# A minibinder for a DUF7718 domain-containing protein

The target was a DUF7718 domain-containing protein from Haloferacales.

Target sequence: MSAPSLPTGYDVSKHVPAGRRDCLLTVGFDQHQQQIPRFLVQLHYRVAADPIEWTAIARMDHNETSALGHDVYYKGLHVDVARRSQPTVHLQLAHAPLPISRGAVIRGCANYLKREAEYFVDVFEEHRSPGRPPPWSDGGEPTPMFIRSRRVEEKT

Starting binder: GKELYEFLYMGEIYAALVDITEKDGKKTYKVLAVIDPDGKVYPTDFIFDSNDDEEARKIIFDVIWLIIIR

Every structure here was predicted, and every judgment of binding was computed from those models rather than measured.

## The binder's helix and first strand

The first mutant combined F to Y at position 61 with L to I at position 66, and the predicted verdict was destabilizing for binding. In the starting binder's helix, F61 had rested on target P144, while L66 had nestled against target F29, G103 and I106 and made a backbone hydrogen bond to K14. The mutant could not be placed reliably, so neither the added hydroxyl nor the altered branching could be singled out. The starting design remained the incumbent.

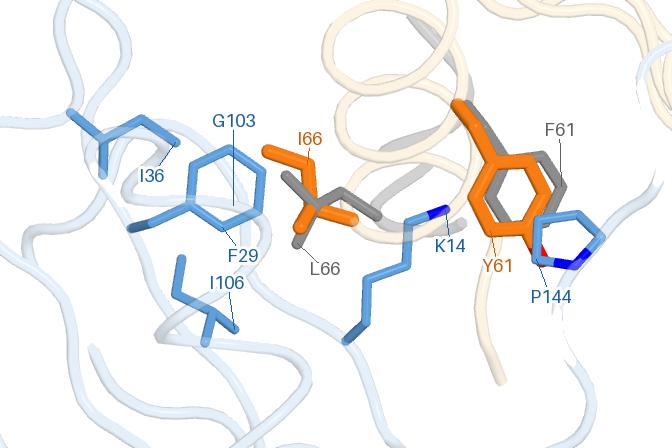
L to I at position 66 and F to Y at position 61, with old side chains gray, new ones orange, and target K14, F29, I36, G103, I106 and P144 blue. In every panel, a dashed line is a polar contact in that particular model; the text follows the consensus of the predictions, so the two can differ.

Introducing Y to F at position 5 and L to T at position 66 gave no real shift in predicted binding. On the binder's first strand, F5 still lay against target F146 and S149, suggesting that the hydroxyl was dispensable. The smaller T66 found no lasting partner, and binder W65 and I69 lost their backbone hydrogen bonds to target K14, at surprisingly little cost.

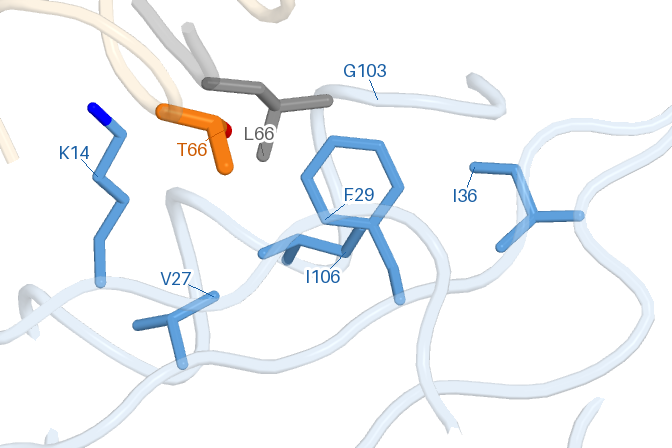
L to T at position 66, with target K14, V27, F29, I36, G103 and I106.

The binder bearing K to R at position 2 and L to T at position 66 was predicted to engage the target about as tightly as the incumbent. Position 2 kept its main-chain hydrogen bond with target V152, a bond that needs no particular side chain. Threonine again lost the leucine's contacts. The binder shifted, parting its F46 from target I36 and its D62 from target G103 and the A104 backbone.

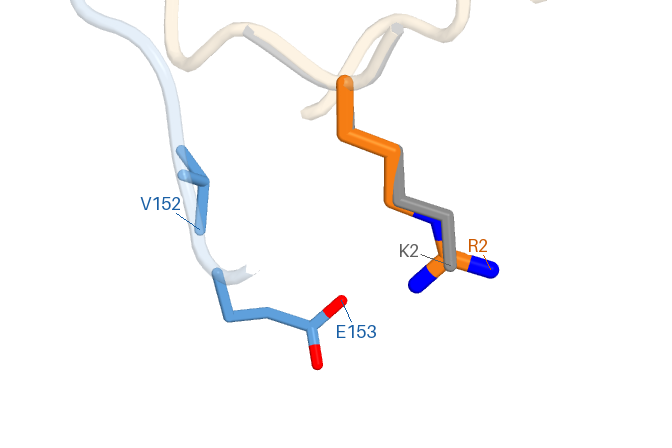
K to R at position 2, with target V152 and E153 and the old binder laid onto the new pose.

## The fifth strand, a nearby loop and the helix

For D to N at position 49 with I to L at position 59, the computed verdict was roughly neutral. Position 49, on the fifth strand, had no persistent target contact with or without its charge, and leucine in the helix met target S101 as isoleucine had. Binder R70 also picked up target P17, without evident benefit.

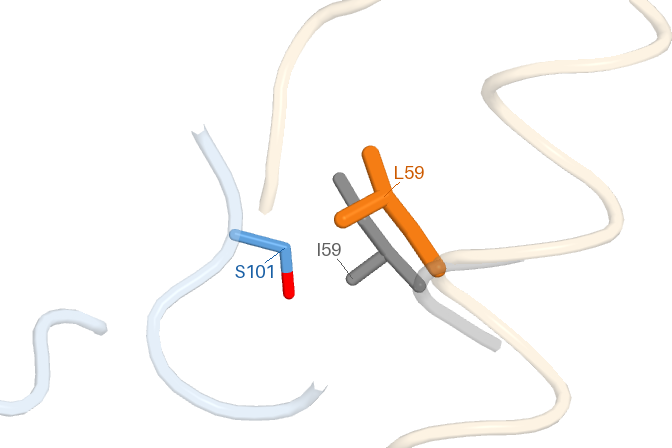
I to L at position 59, with target S101.

Putting in T to Q at position 44 left modelled binding about where it was. Both polar side chains only grazed target Q31 from this loop, so the extra length found no firm partner. Binder F46 lost its contact with target I36.

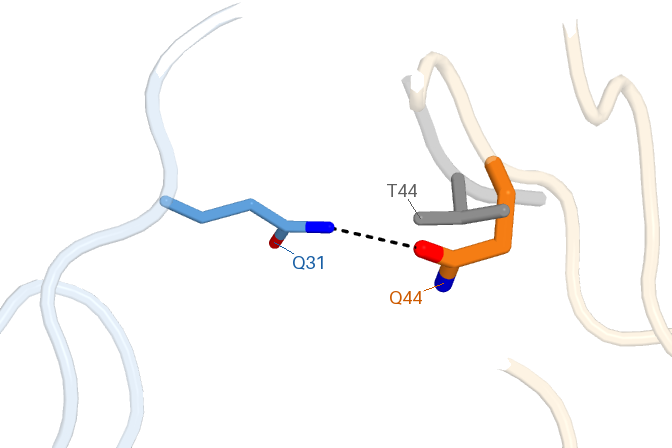
T to Q at position 44, with target Q31.

The mutant carrying F to L at position 46 and F to L at position 61 was expected to bind less tightly than the incumbent. The ring at 46 had covered target Q31 and I36, and the ring at 61 had met target P144. With two leucines, no trustworthy complex emerged. Lost aromatic surface was a plausible cause, though either site could have been responsible.

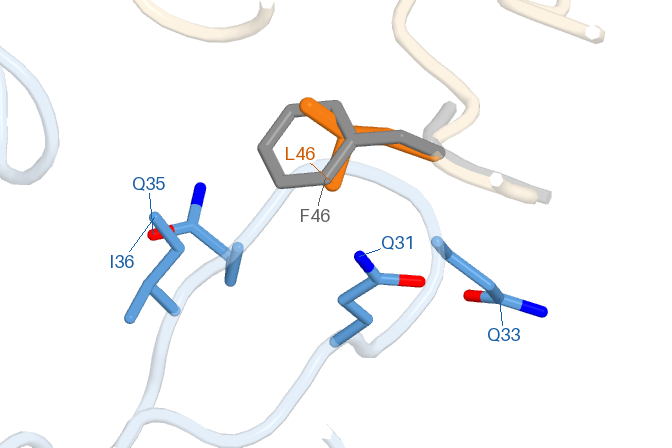
F to L at position 46, with target Q31, Q33, Q35 and I36.

## First-strand side chains and the end of the helix

Pairing F to L at position 7 with L to P at position 66 was predicted to destabilize binding. Binder F7 had lain across target P144 and F146, and binder L66 against the patch around target F29. The mutant's placement was too uncertain to read contacts from. Proline lacks the amide hydrogen that a helix uses, but the missing ring could equally have been to blame.

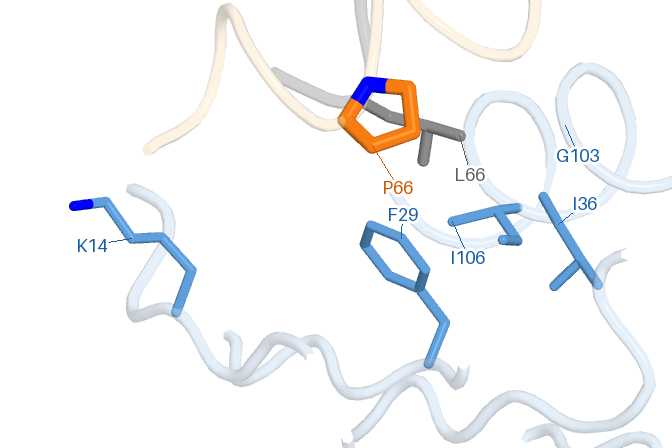
L to P at position 66, with target K14, F29, I36, G103 and I106.

Introducing Y to Q at position 5 and F to L at position 61 brought a decline in computed binding. This removed one ring from target F146 and S149 and another from target P144, leaving no dependable binding mode. Every mutant lacking F61 had fared worse, which hinted that its ring mattered, although each carried a second replacement.

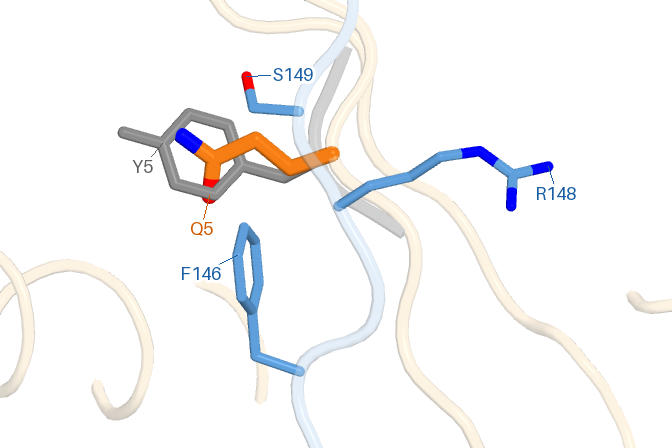
Y to Q at position 5, with target F146, R148 and S149.

With I to K at position 67, the binder was modelled to hold about as tightly as the incumbent. At the helix end, isoleucine had only skimmed target K14, F29 and Q31, and lysine skimmed target V12 and K14, probably leaving its charge in solvent. Binder F46 slipped off target I36, and binder D62 off target A104.

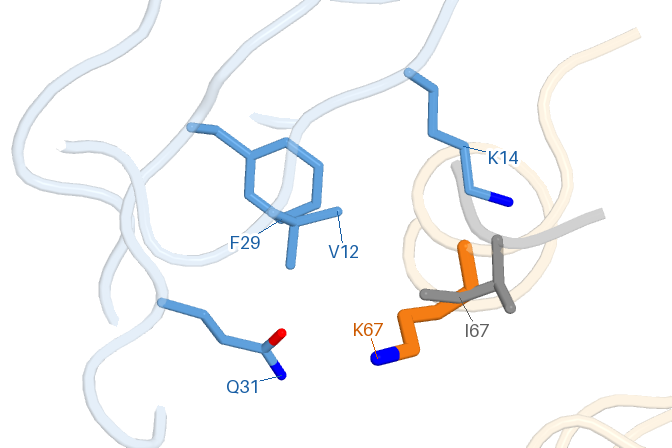
I to K at position 67, with target V12, K14, F29 and Q31.

The single replacement F to V at position 7 was computed to be destabilizing for binding. Phenylalanine had spanned target P144 and F146, whereas the valine mutant could not be docked convincingly. Valine suits a strand well, so lost reach and ring surface seemed the likelier explanation, consistent with the earlier mutant containing leucine here.

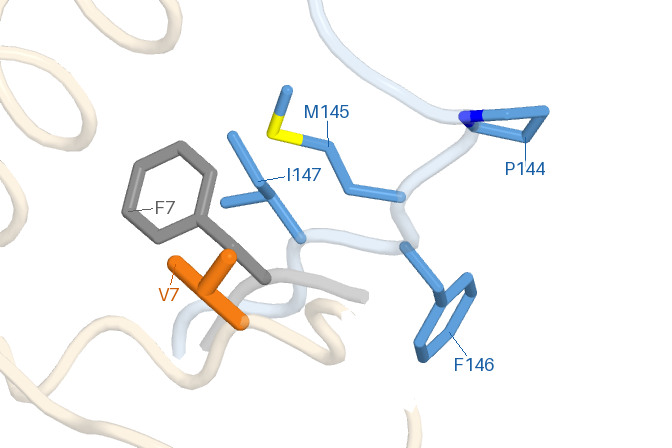
F to V at position 7, with target P144, M145, F146 and I147.

Combining E to W at position 3 with I to T at position 59 yielded essentially no change in predicted binding. Binder E3 had hydrogen-bonded to target S149 and leaned on R150; tryptophan gave up that bond and spread over target S149, R150 and R151. Binder T59 scarcely reached target S101, while binder R70 gained target P17. Gains and losses may have cancelled.

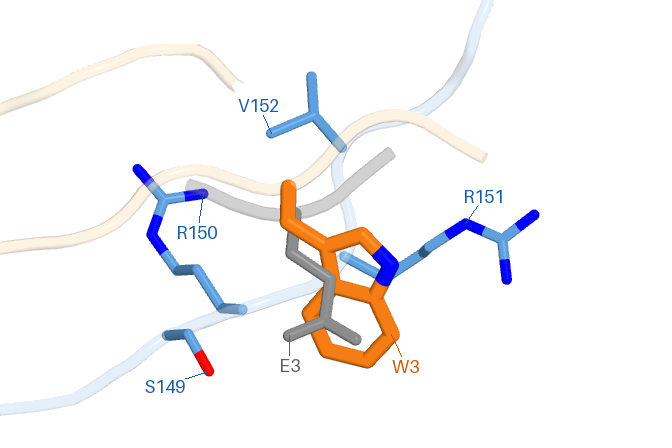
E to W at position 3, with target S149, R150, R151 and V152.

The binder bearing L to E at position 66 and I to W at position 67 was predicted to engage about as tightly as the incumbent, still the starting design. Neither new residue held on to the target surface around K14 and F29. The binder moved, with Y9 losing target P142, F46 losing target I36, and W65 losing its bond to target K14. The contacts did not explain why this was tolerated.

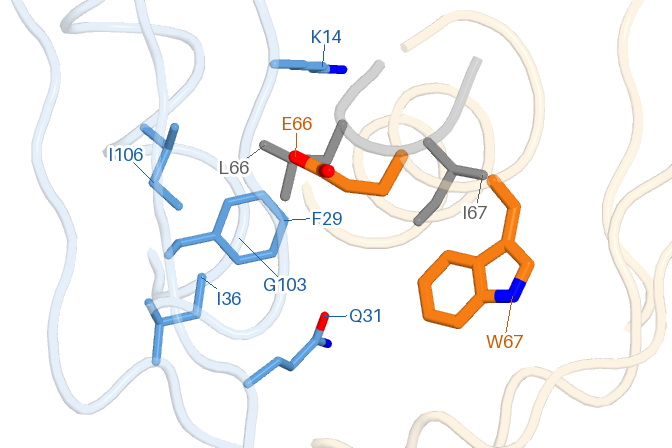
L to E at position 66 and I to W at position 67, with target K14, F29, Q31, I36, G103 and I106.

For R to E at position 57 with I to D at position 69, the predicted verdict was stabilizing, and this mutant became the incumbent. In the helix, E57 lay against target F146 as arginine had. In the loop beyond, D69 only brushed target K14 and H15, and the backbone hydrogen bond to K14 passed from position 69 to binder I68. Binder F61 gained target R107 and binder W65 gained target I106, while binder I13 left target I147. Added negative charge may have suited the target's many basic side chains, though neither replacement formed a salt bridge or was tried alone.

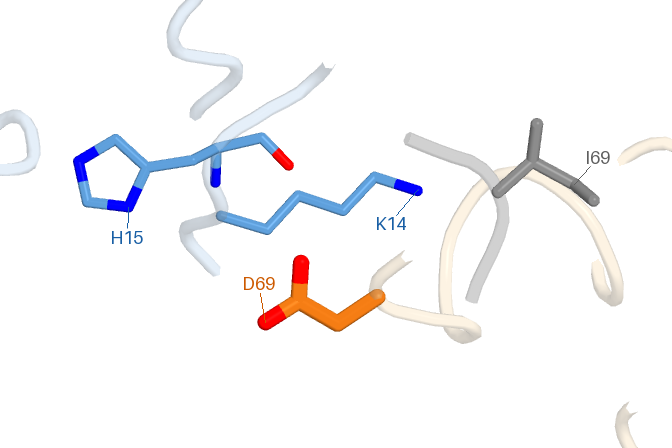
I to D at position 69, with target K14 and H15 and the old binder laid onto the new pose.

## Around target F29 and the glutamine-rich loop

Introducing F to I at position 46 and I to Y at position 67 gave a large improvement in predicted binding, and both were carried forward. In the incumbent, F46 had touched target F29, Q31 and I36. Isoleucine kept the latter two, while Y67, replacing a residue that hardly reached the target, took up F29 and hydrogen-bonded to Q31. The backbone of binder I47 gained hydrogen bonds to target Q34 and Q35, and binder I13 regained target I147. Binder Y9, L17 and D62 lost contacts with target T143, V152 and the A104 backbone, respectively. The pair may have seated the fifth strand better against the target loop, but the credit could not be divided.

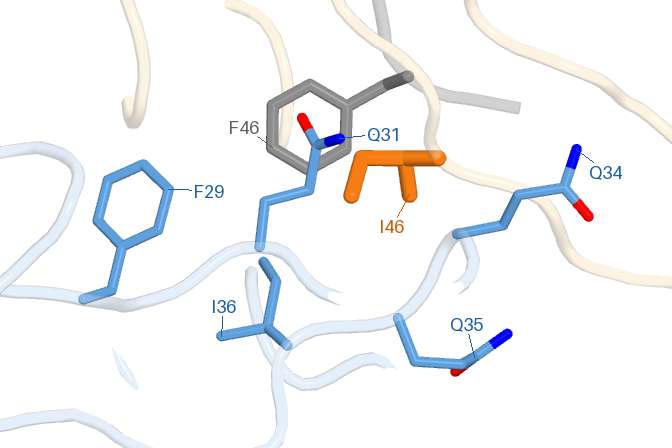
F to I at position 46, with target F29, Q31, Q34, Q35 and I36.

The mutant with I to Q at position 46 was modelled to bind less tightly than the new incumbent. Isoleucine's packing on target Q31 and I36 gave way to glancing contacts, and binder D45 and I47 lost their hydrogen bonds to the target's Q34–Q35 segment, although binder L8 gained packing on target M145. A hydrophobic anchor at 46 apparently held its neighbors in place for bonding.

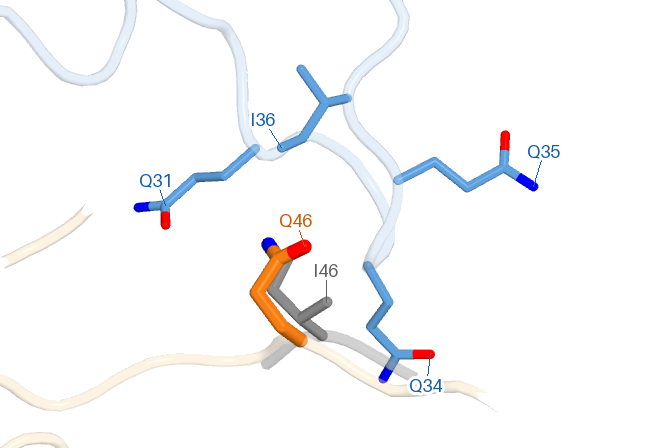
I to Q at position 46, with target Q31, Q34, Q35 and I36.

The replacement I to R at position 47 was computed to stabilize binding, and it joined the incumbent. Arginine kept isoleucine's packing on target Q34 and its backbone bonds to target Q34 and Q35. The gains lay elsewhere: binder T44 hydrogen-bonded to target Q31, W65 packed against target K14, and Y67 reached target V12. The benefit may have been indirect, since the local contacts did not account for it.

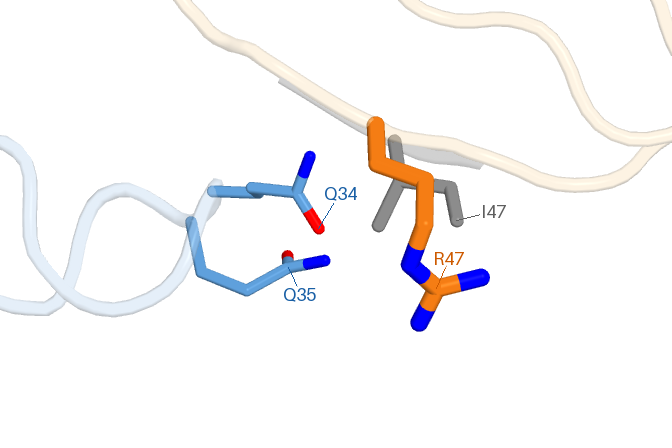
I to R at position 47, with target Q34 and Q35.

Putting in L to A at position 66 and Y to M at position 67 produced a steep decline in predicted binding. Binder L66 had covered target F29, G103 and I106, while Y67 had met target V12, F29 and Q31. Without them, no credible complex was found. Since earlier designs had tolerated losing L66, the tyrosine's ring and hydroxyl were the stronger suspects, but the leucine might have mattered more in this rearranged interface.

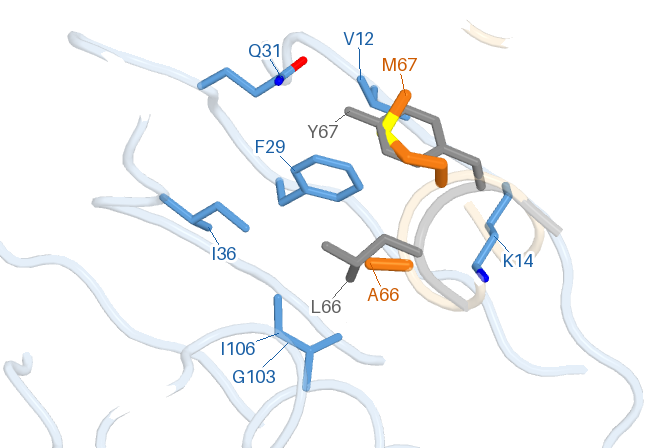
L to A at position 66 and Y to M at position 67, laid onto the earlier design's pose, with target V12, K14, F29, Q31, I36, G103 and I106.

## The whole interface

The best design was predicted to bind far better than the start. It carried F to I at position 46, I to R at position 47, R to E at position 57, I to Y at position 67 and I to D at position 69.

Final binder: GKELYEFLYMGEIYAALVDITEKDGKKTYKVLAVIDPDGKVYPTDIRFDSNDDEEAEKIIFDVIWLYIDR

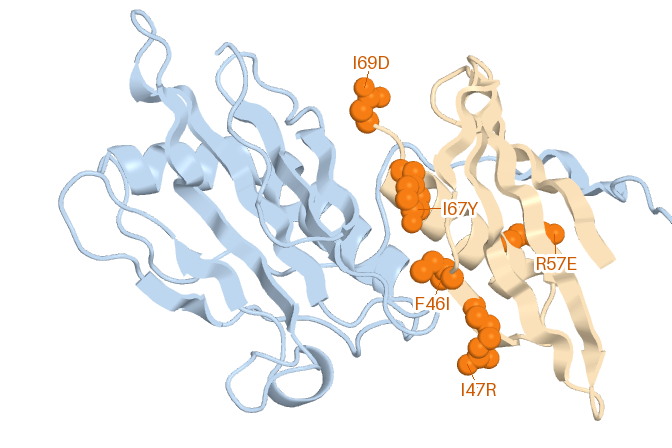
The final complex, with the target pale blue, the binder pale orange and side chains that differ from the start as orange spheres.

The predictions favored a first strand paired through its backbone with the target stretch from M145 to V152, with binder E6 forming salt bridges to target R148 and R150. Aromatic rings at binder positions 5 and 61, and most clearly at 7, suited the surface around target P144 and F146. In the helix, W65 covered target K14, V16, I106, R107 and A110, and D62 paired with target R107, though these two, like E6, were never varied.

Near the target's glutamine-rich loop, the models preferred hydrophobic isoleucine at binder position 46 together with tyrosine at 67, plus arginine at 47. Elsewhere they favored acidic residues at 57 and 69 as a pair. They disfavored shrinking binder F7, placing polar glutamine at 46, the combinations that replaced F61, and stripping L66 and Y67 together.